User: The target is an acylphosphatase from Gammaproteobacteria.

Target sequence: MIKHYRVTGRVQGVFFRGSTQVVARKLGLAGWVRNCEDGSVEALASGEQAALQNFERWLANGPEMAKVSDVNVQLLVPSDADFARLVEKLSRDFDIL

Starting nanobody: QVQLVEYGGGSVQAGGYLRLSCVASGSISDLDLMGWYRQAPGKERELVASILSDDNTDYADSVKGRFTISRDNAKNTVYLQMNSLKPEDTAVYYCAALSIDGGAKSYWGQGTQVTVSS

Structure prediction before any mutation:
Amino acid sequence: MIKHYRVTGRVQGVFFRGSTQVVARKLGLAGWVRNCEDGSVEALASGEQAALQNFERWLANGPEMAKVSDVNVQLLVPSDADFARLVEKLSRDFDIL
Amino acid sequence: QVQLVEYGGGSVQAGGYLRLSCVASGSISDLDLMGWYRQAPGKERELVASILSDDNTDYADSVKGRFTISRDNAKNTVYLQMNSLKPEDTAVYYCAALSIDGGAKSYWGQGTQVTVSS
Repeated sequence: MIKHYRVTGRVQGVFFRGSTQVVARKLGLAGWVRNCEDGSVEALASGEQAALQNFERWLANGPEMAKVSDVNVQLLVPSDADFARLVEKLSRDFDIL
Repeated sequence: QVQLVEYGGGSVQAGGYLRLSCVASGSISDLDLMGWYRQAPGKERELVASILSDDNTDYADSVKGRFTISRDNAKNTVYLQMNSLKPEDTAVYYCAALSIDGGAKSYWGQGTQVTVSS
């Protein structure tokens, strides 16, 4: 199962990408996280449904200095227009892009 | 439980360099990442660089190619090598650490002033 995330709020410059990587690795998730030019954080995560649910709960709060306003969640399927582009960077680990 | 102490701040002219160090003590085995933040007068604190326990690093776009973060695990110390300094780098620099298992707890040093004059 693969999910795509867009996280908004005060989420850049607060250890968000680094802490996301640590949490994702502890949950056994593969994927990536990056800062977007609009101030949001984008992530892709692949793994078991239970691990993804825990990951989403963590994203909603973030690290101590973060102030998360919204987490947009999309289940990613092969028929999605963005599928090939988003999974191209997917590895067996969880990377900061 | 975790104490962070910064060293190496000071004043330099533009184009100069400084090396900051941050010594960690206490319950440091639980730290998942360490890094440097800075805060200029009238601005919000921003991430400068971070390093994970596996030595993966991340940088703010404004410092890429000029600043280098590194770690000496034997000394429990994280360094920030700051080259080609600009007046816009003037700020208080804070060492910071994060423990995810400790409830996403952040630890902060007292800060060290860096002043870059033209």

Model: All structures and outcomes discussed here are computed by a structure prediction model, and none has been tested experimentally.

User: Numbering each chain sequentially, what does Ser106Asn do in the nanobody's CDR3?

Model: It is predicted to strengthen binding, and becomes the baseline. Ser106 packs against the target's Glu64 and hydrogen-bonds to it through both side chain and backbone. Asn106 keeps only the backbone bond, but the binder's Ile100 and Ala104 now reach the target's Trp58, and its Lys105 lies against Glu64. The benefit may come from how the whole loop settles.

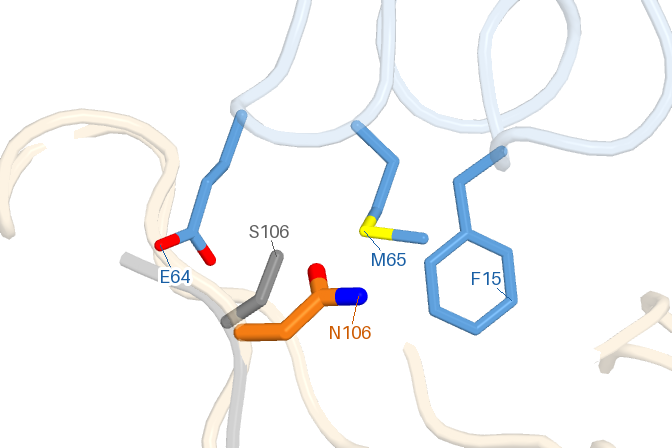
Ser106Asn beside the target's Phe15, Glu64 and Met65, with the old side chain gray, the new one orange and target residues blue. Only one of the repeated predictions is pictured each time, with dashes for its possible hydrogen bonds; the description keeps to bonds found in a majority of the models.

User: What about Ile100Arg, in the same loop?

Model: The modelled interaction gets weaker. Ile100 nestles against the target's Ser19, Val22, Val23 and Trp58, whereas arginine only grazes Val22 and Lys26. New backbone hydrogen bonds to the target's Gly13 and Val14 do not make up for it. This largely hydrophobic patch probably suits a nonpolar side chain better than a positive charge next to a lysine.

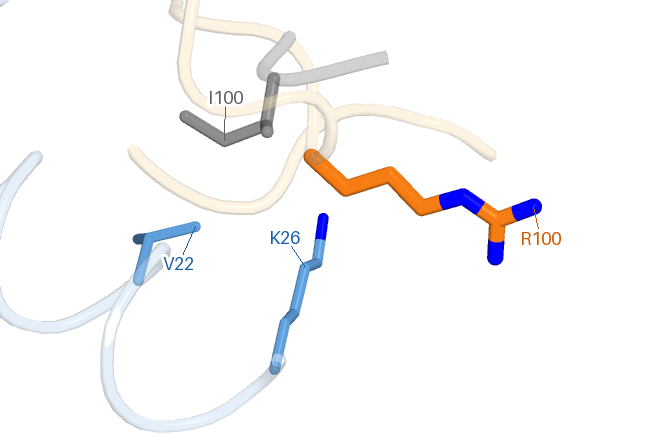
Ile100Arg near the target's Val22 and Lys26, with the old binder laid onto the new pose.

User: And Asn56Asp, in CDR2?

Model: Predicted binding is essentially unchanged, so Asn56 stays. Asparagine brushes the target's Ile96 and aspartate its Gln21, so the added charge finds no firm partner. The binder's Ile100 and Ala104 lose touch with the target's Trp58, at no evident cost here.

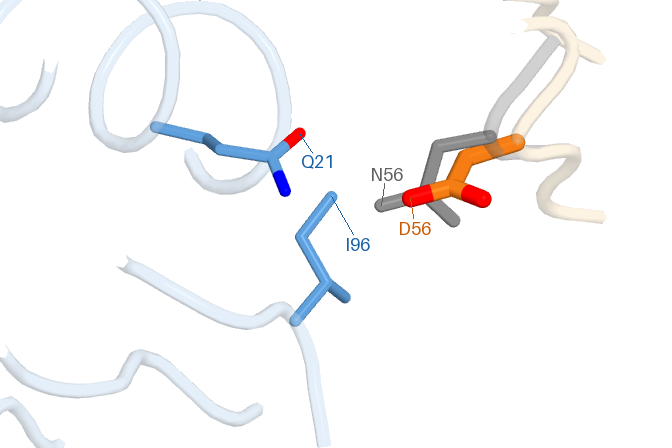
Asn56Asp with the target's Gln21 and Ile96.

User: How does Asn106Phe fare?

Model: It is predicted to impair binding severely. Asn106 has a backbone hydrogen bond to the target's Glu64, but with phenylalanine the complex cannot be placed reliably, leaving no new contacts to read. The ring may be too bulky where CDR3 runs so close to the target.

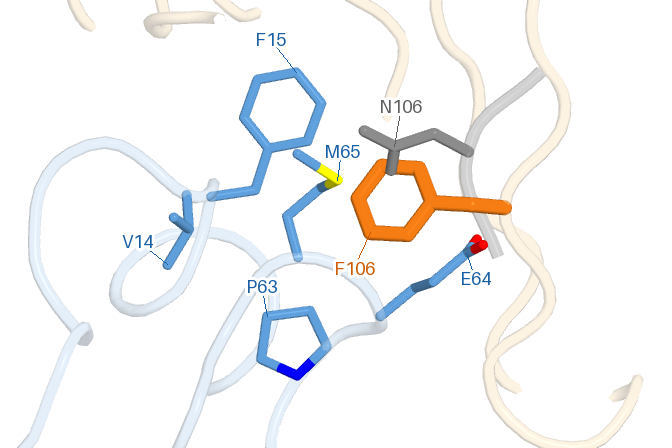
Asn106Phe with the target's Val14, Phe15, Pro63, Glu64 and Met65.

User: What happens with Asp32Met, in CDR1?

Model: This mutation is predicted to weaken binding. Both side chains rest on the target's Val22, but methionine lacks the charge that lets aspartate pair with the target's Lys26 in the starting design. CDR3 also trades its Ile100 contact with the target's Trp58 and its Lys105 contact with Glu64 for packing on Pro63. Either change could contribute.

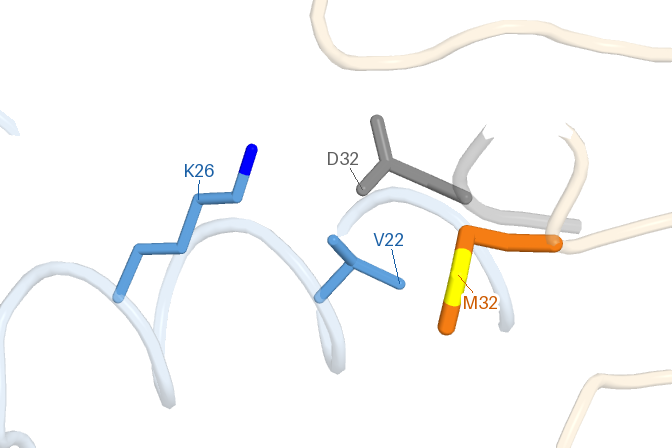
Asp32Met with the target's Val22 and Lys26.

User: And its neighbor, with Leu33Glu?

Model: The modelled interaction gets much weaker, and no dependable binding arrangement emerges. Leu33 covers the target's Phe15, Gly18 and Ser19. A glutamate there would presumably have to shed water without finding an opposite charge to compensate.

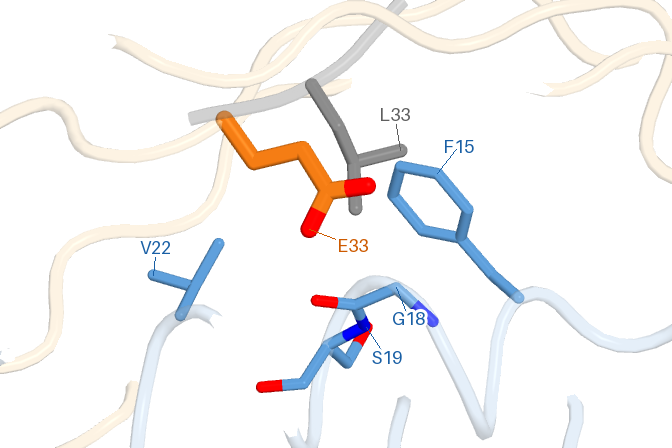
Leu33Glu with the target's Phe15, Gly18, Ser19 and Val22.

User: Back in CDR3, what does Ala104Gly do?

Model: It makes no appreciable difference to predicted binding, and is not kept. Glycine loses alanine's contact with the target's Trp58 but retains the backbone-to-backbone hydrogen bond with Glu64. The methyl group apparently contributes little.

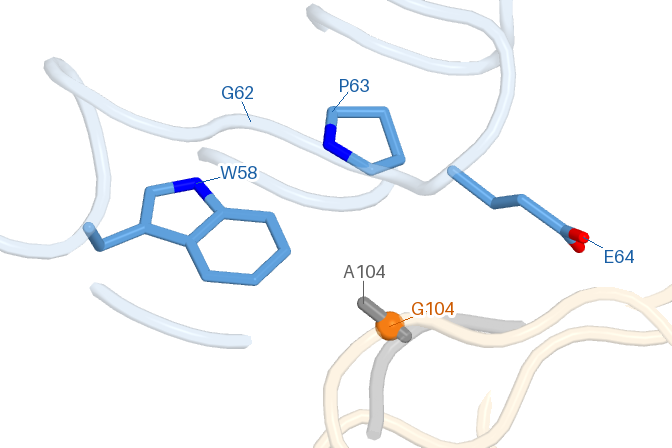
Ala104Gly with the target's Trp58, Gly62, Pro63 and Glu64.

User: What about Leu98Glu, near the start of that loop?

Model: Binding is predicted to weaken. Like leucine, glutamate lies against the target's Phe15, and it adds a hydrogen bond to Ser19. However, the binder's Ile100 and Ala104 come away from the target's Trp58, and its Lys105 from Glu64. That bond probably cannot repay the cost of putting a charge beside an aromatic ring.

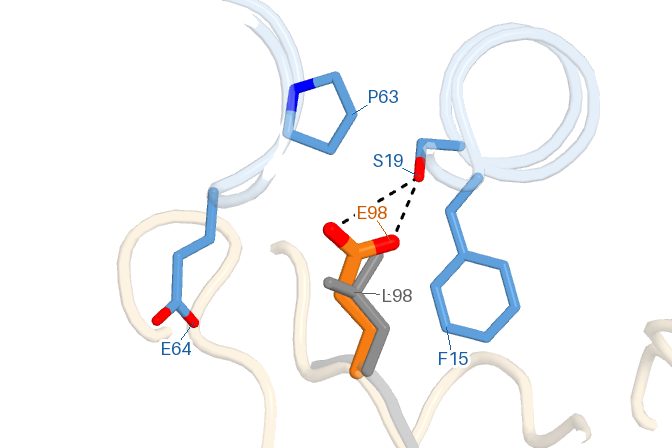
Leu98Glu with the target's Phe15, Ser19, Pro63 and Glu64.

User: How does Ala104Arg compare with the baseline?

Model: The modelled interaction gets stronger, so Arg104 joins Asn106 in the baseline. Arginine keeps alanine's Trp58 contact and backbone bond to Glu64 on the target. It also extends along Asn61 and Pro63 and hydrogen-bonds to the backbone of Asn61, Gly62 and Pro63, although the binder's Lys105 leaves Glu64. A long side chain tipped with hydrogen-bond donors seems well matched to this loop's carbonyl oxygens.

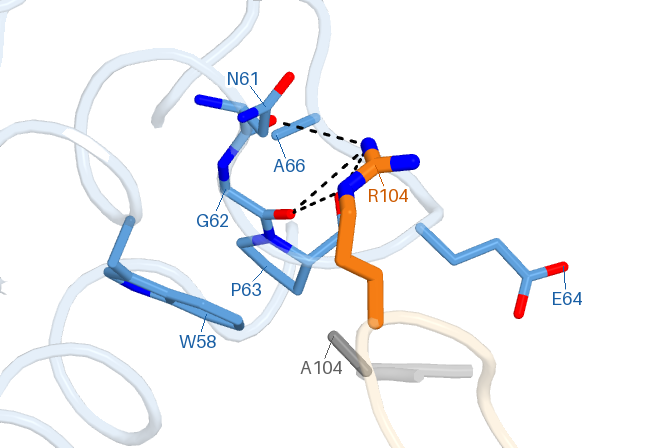
Ala104Arg with the target's Trp58, Asn61, Gly62, Pro63, Glu64 and Ala66.

User: What does the pair Arg104Ser/Asn106Ile do?

Model: Together they are predicted to weaken binding sharply. Ser104 hydrogen-bonds to the target's Trp58 but gives up arginine's packing and its bonds to Asn61, Gly62 and Pro63. Ile106 keeps asparagine's contact with the target's Phe15 and adds Met65, which the binder's Tyr37 leaves. Both backbone bonds to the target's Glu64 survive, so they are evidently not enough. Losing arginine plausibly hurts, but this trial cannot separate the two mutations.

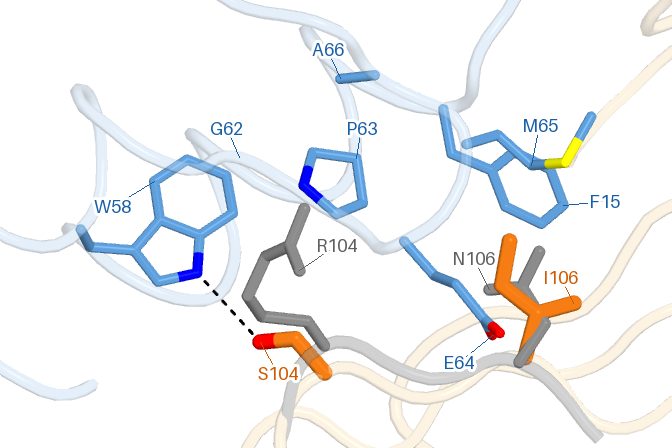
Arg104Ser/Asn106Ile with the target's Phe15, Trp58, Gly62, Pro63, Glu64, Met65 and Ala66.

User: And Asn56Ile, in CDR2?

Model: The modelled interaction stays about the same, and so does the baseline. Asparagine skims the target's Gln21 and Ile96, isoleucine skims Gln21 and Arg25, and the binder's Leu52 slips off the target's Gly18. With aspartate also neutral, position 56 looks too peripheral for its chemistry to matter much.

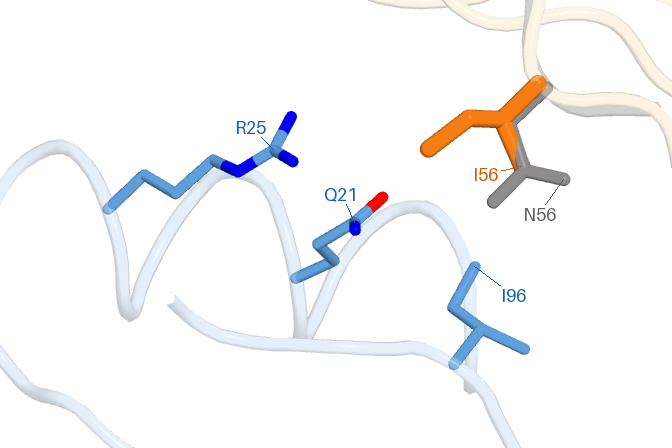
Asn56Ile with the target's Gln21, Arg25 and Ile96.

User: What comes of Gly35Ile/Leu98Thr, spanning CDR1 and CDR3?

Model: Predicted binding is far weaker, with no trustworthy placement of the nanobody. In the baseline, Gly35 only just reaches the target's Phe15, and Leu98 lightly touches Ser19 and Pro63. Isoleucine might fill space that Phe15 needs, or threonine might support CDR3 poorly, but neither can be singled out.

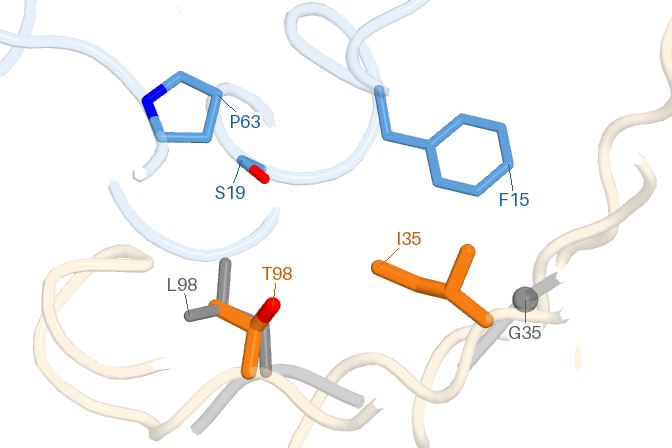
Gly35Ile/Leu98Thr with the target's Phe15, Ser19 and Pro63.

User: And Asp32Asn/Gly35Ala, both in CDR1?

Model: This pair is predicted to impair binding greatly, again without a reliable complex. Asp32 rests on the target's Val22 and forms a salt bridge with Lys26, which neutral asparagine cannot make. Alanine adds a methyl group near the target's Phe15. Both trials that enlarge Gly35 suggest tight space there, though each includes another mutation.

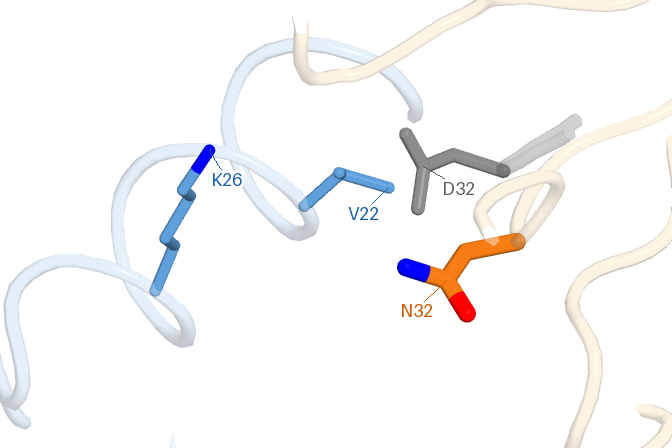
Asp32Asn with the target's Val22 and Lys26.

User: What about Leu33Ile/Gly102Arg, in CDR1 and CDR3?

Model: The pair is predicted to improve binding, and both mutations enter the baseline. Leu33 at this stage contacts the target's Phe15 and Ser19, and isoleucine covers Gly18 too. Position 102 has no lasting target contact as glycine or arginine, while the binder's Arg104 stops packing against the target's Asn61. A better hydrophobic fit at 33 is plausible, but Arg102 could act through loop shape or overall charge, so the credit is unresolved.

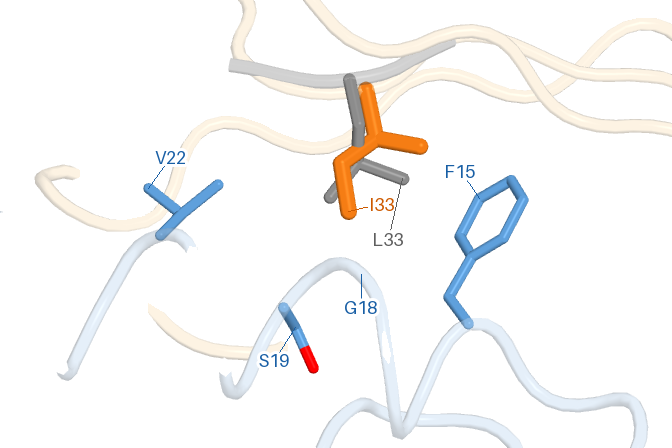
Leu33Ile with the target's Phe15, Gly18, Ser19 and Val22.

User: Does Asp30Ser, in CDR1, change anything?

Model: Predicted binding holds level, and Asp30 stays. Neither side chain makes a persistent contact with the target, which probably explains why this charge is dispensable.

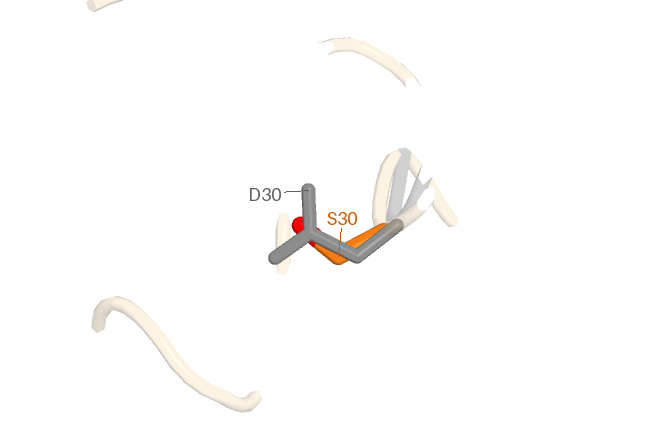
Asp30Ser, with no target residue close enough to be drawn.

User: How does Leu98Thr/Ile100Met fare in CDR3?

Model: The modelled interaction gets much weaker. Leu98 brushes the target's Phe15, Ser19 and Pro63, and threonine only Phe15. Met100 keeps isoleucine's contacts with the target's Ser19, Val22, Val23 and Lys26 but misses Trp58, as does the binder's Arg104. The binder gains an Asp32 salt bridge to Lys26 and an Ile33 contact with Val22, yet CDR3 appears less well seated. Either mutation, or both, could be responsible.

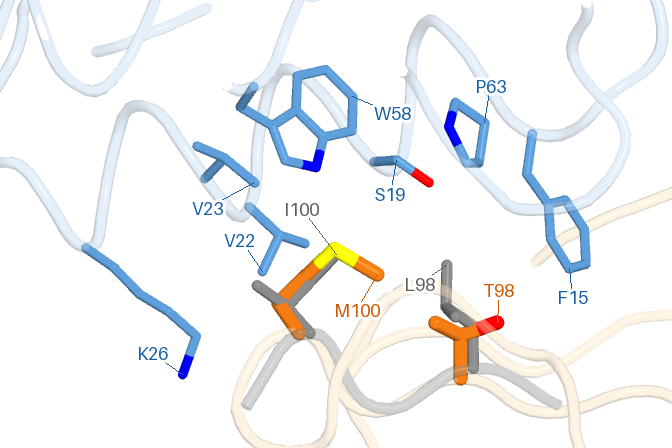
Leu98Thr/Ile100Met with the target's Phe15, Ser19, Val22, Val23, Lys26, Trp58 and Pro63.

User: And Asn56Ile/Ser99Asn, in CDR2 and CDR3?

Model: They are predicted to weaken binding, which the contacts do not explain. Position 56 goes from grazing the target's Gln21 to grazing Arg25 as well, position 99 has no stable target contact either way, and the binder's Asp32 gains a salt bridge to the target's Lys26. Asn56Ile alone is neutral on an earlier baseline, so suspicion falls on Ser99Asn, perhaps through loop shape.

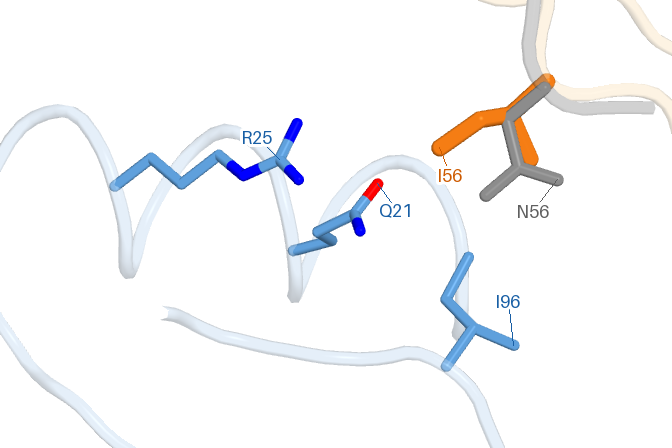
Asn56Ile with the target's Gln21, Arg25 and Ile96.

User: What does Asp54Ser do in CDR2?

Model: It leaves predicted binding much as it is, and is not carried forward. Aspartate forms a salt bridge with the target's Arg25, which serine hardly reaches. The ion pair may be worth little because water competes for both charges.

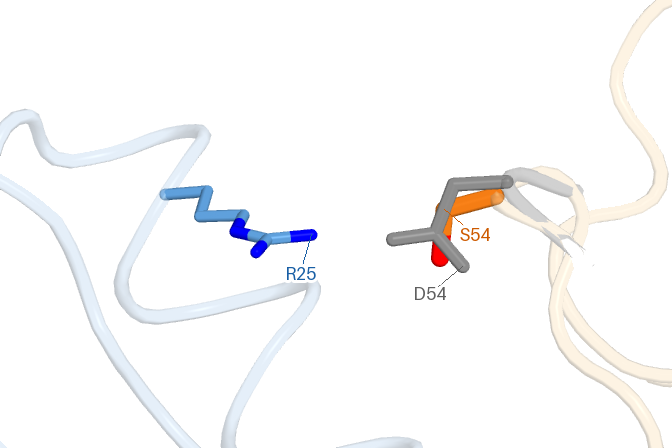
Asp54Ser with the target's Arg25.

User: Which design comes out best overall?

Model: The one carrying Leu33Ile/Gly102Arg/Ala104Arg/Ser106Asn. It is predicted to bind far more strongly than the starting nanobody, and its interface is modelled with confidence.

Final sequence: QVQLVEYGGGSVQAGGYLRLSCVASGSISDLDIMGWYRQAPGKERELVASILSDDNTDYADSVKGRFTISRDNAKNTVYLQMNSLKPEDTAVYYCAALSIDRGRKNYWGQGTQVTVSS

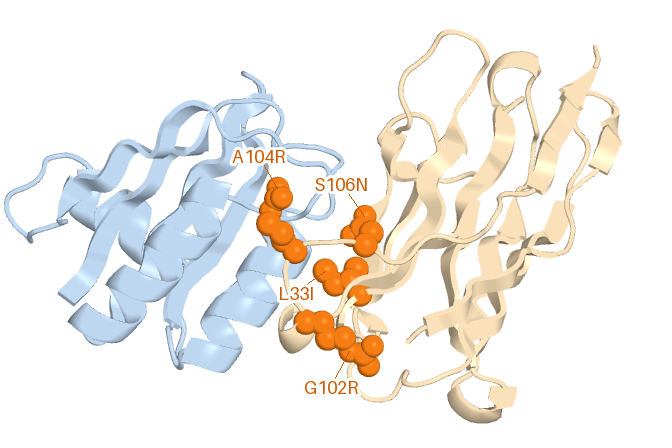
The whole final complex, with the target pale blue, the binder pale orange and side chains that differ from the start as orange spheres.

User: So what does this target want from a binder?

Model: The predictions favor nonpolar cover for the target's Phe15 and the helical surface nearby. The binder's Ile33, Tyr37, Leu47, Ser50, Ala96 and Asn106 surround that ring, while Ile100 spans the target's Ser19, Val22, Val23, Lys26 and Trp58. Branched hydrophobic side chains are preferred at binder positions 33, 98 and 100, where each charged replacement weakens predicted binding.

Along the target's loop from Gly62 to Met65, the predictions favor a long hydrogen-bond donor, arginine, at binder position 104 and a compact polar asparagine at 106. Both positions make backbone bonds to the target's Glu64, and the binder's Tyr37 and Trp108 cover Met65.

Around this core, the binder's Glu44, Asp58, Asp54 and Asp101 pair with the target's Arg10, Arg17, Arg25 and Lys26, respectively. Only Asp54 is varied among these, and it appears replaceable, as do positions 30 and 56. Aspartate remains the preferred choice at 32, and Arg102 is retained without a clear role. The predictions argue against an aromatic ring at 106 and, less firmly because the evidence comes from paired mutations, against enlarging Gly35, shortening Leu98 or replacing Ser99.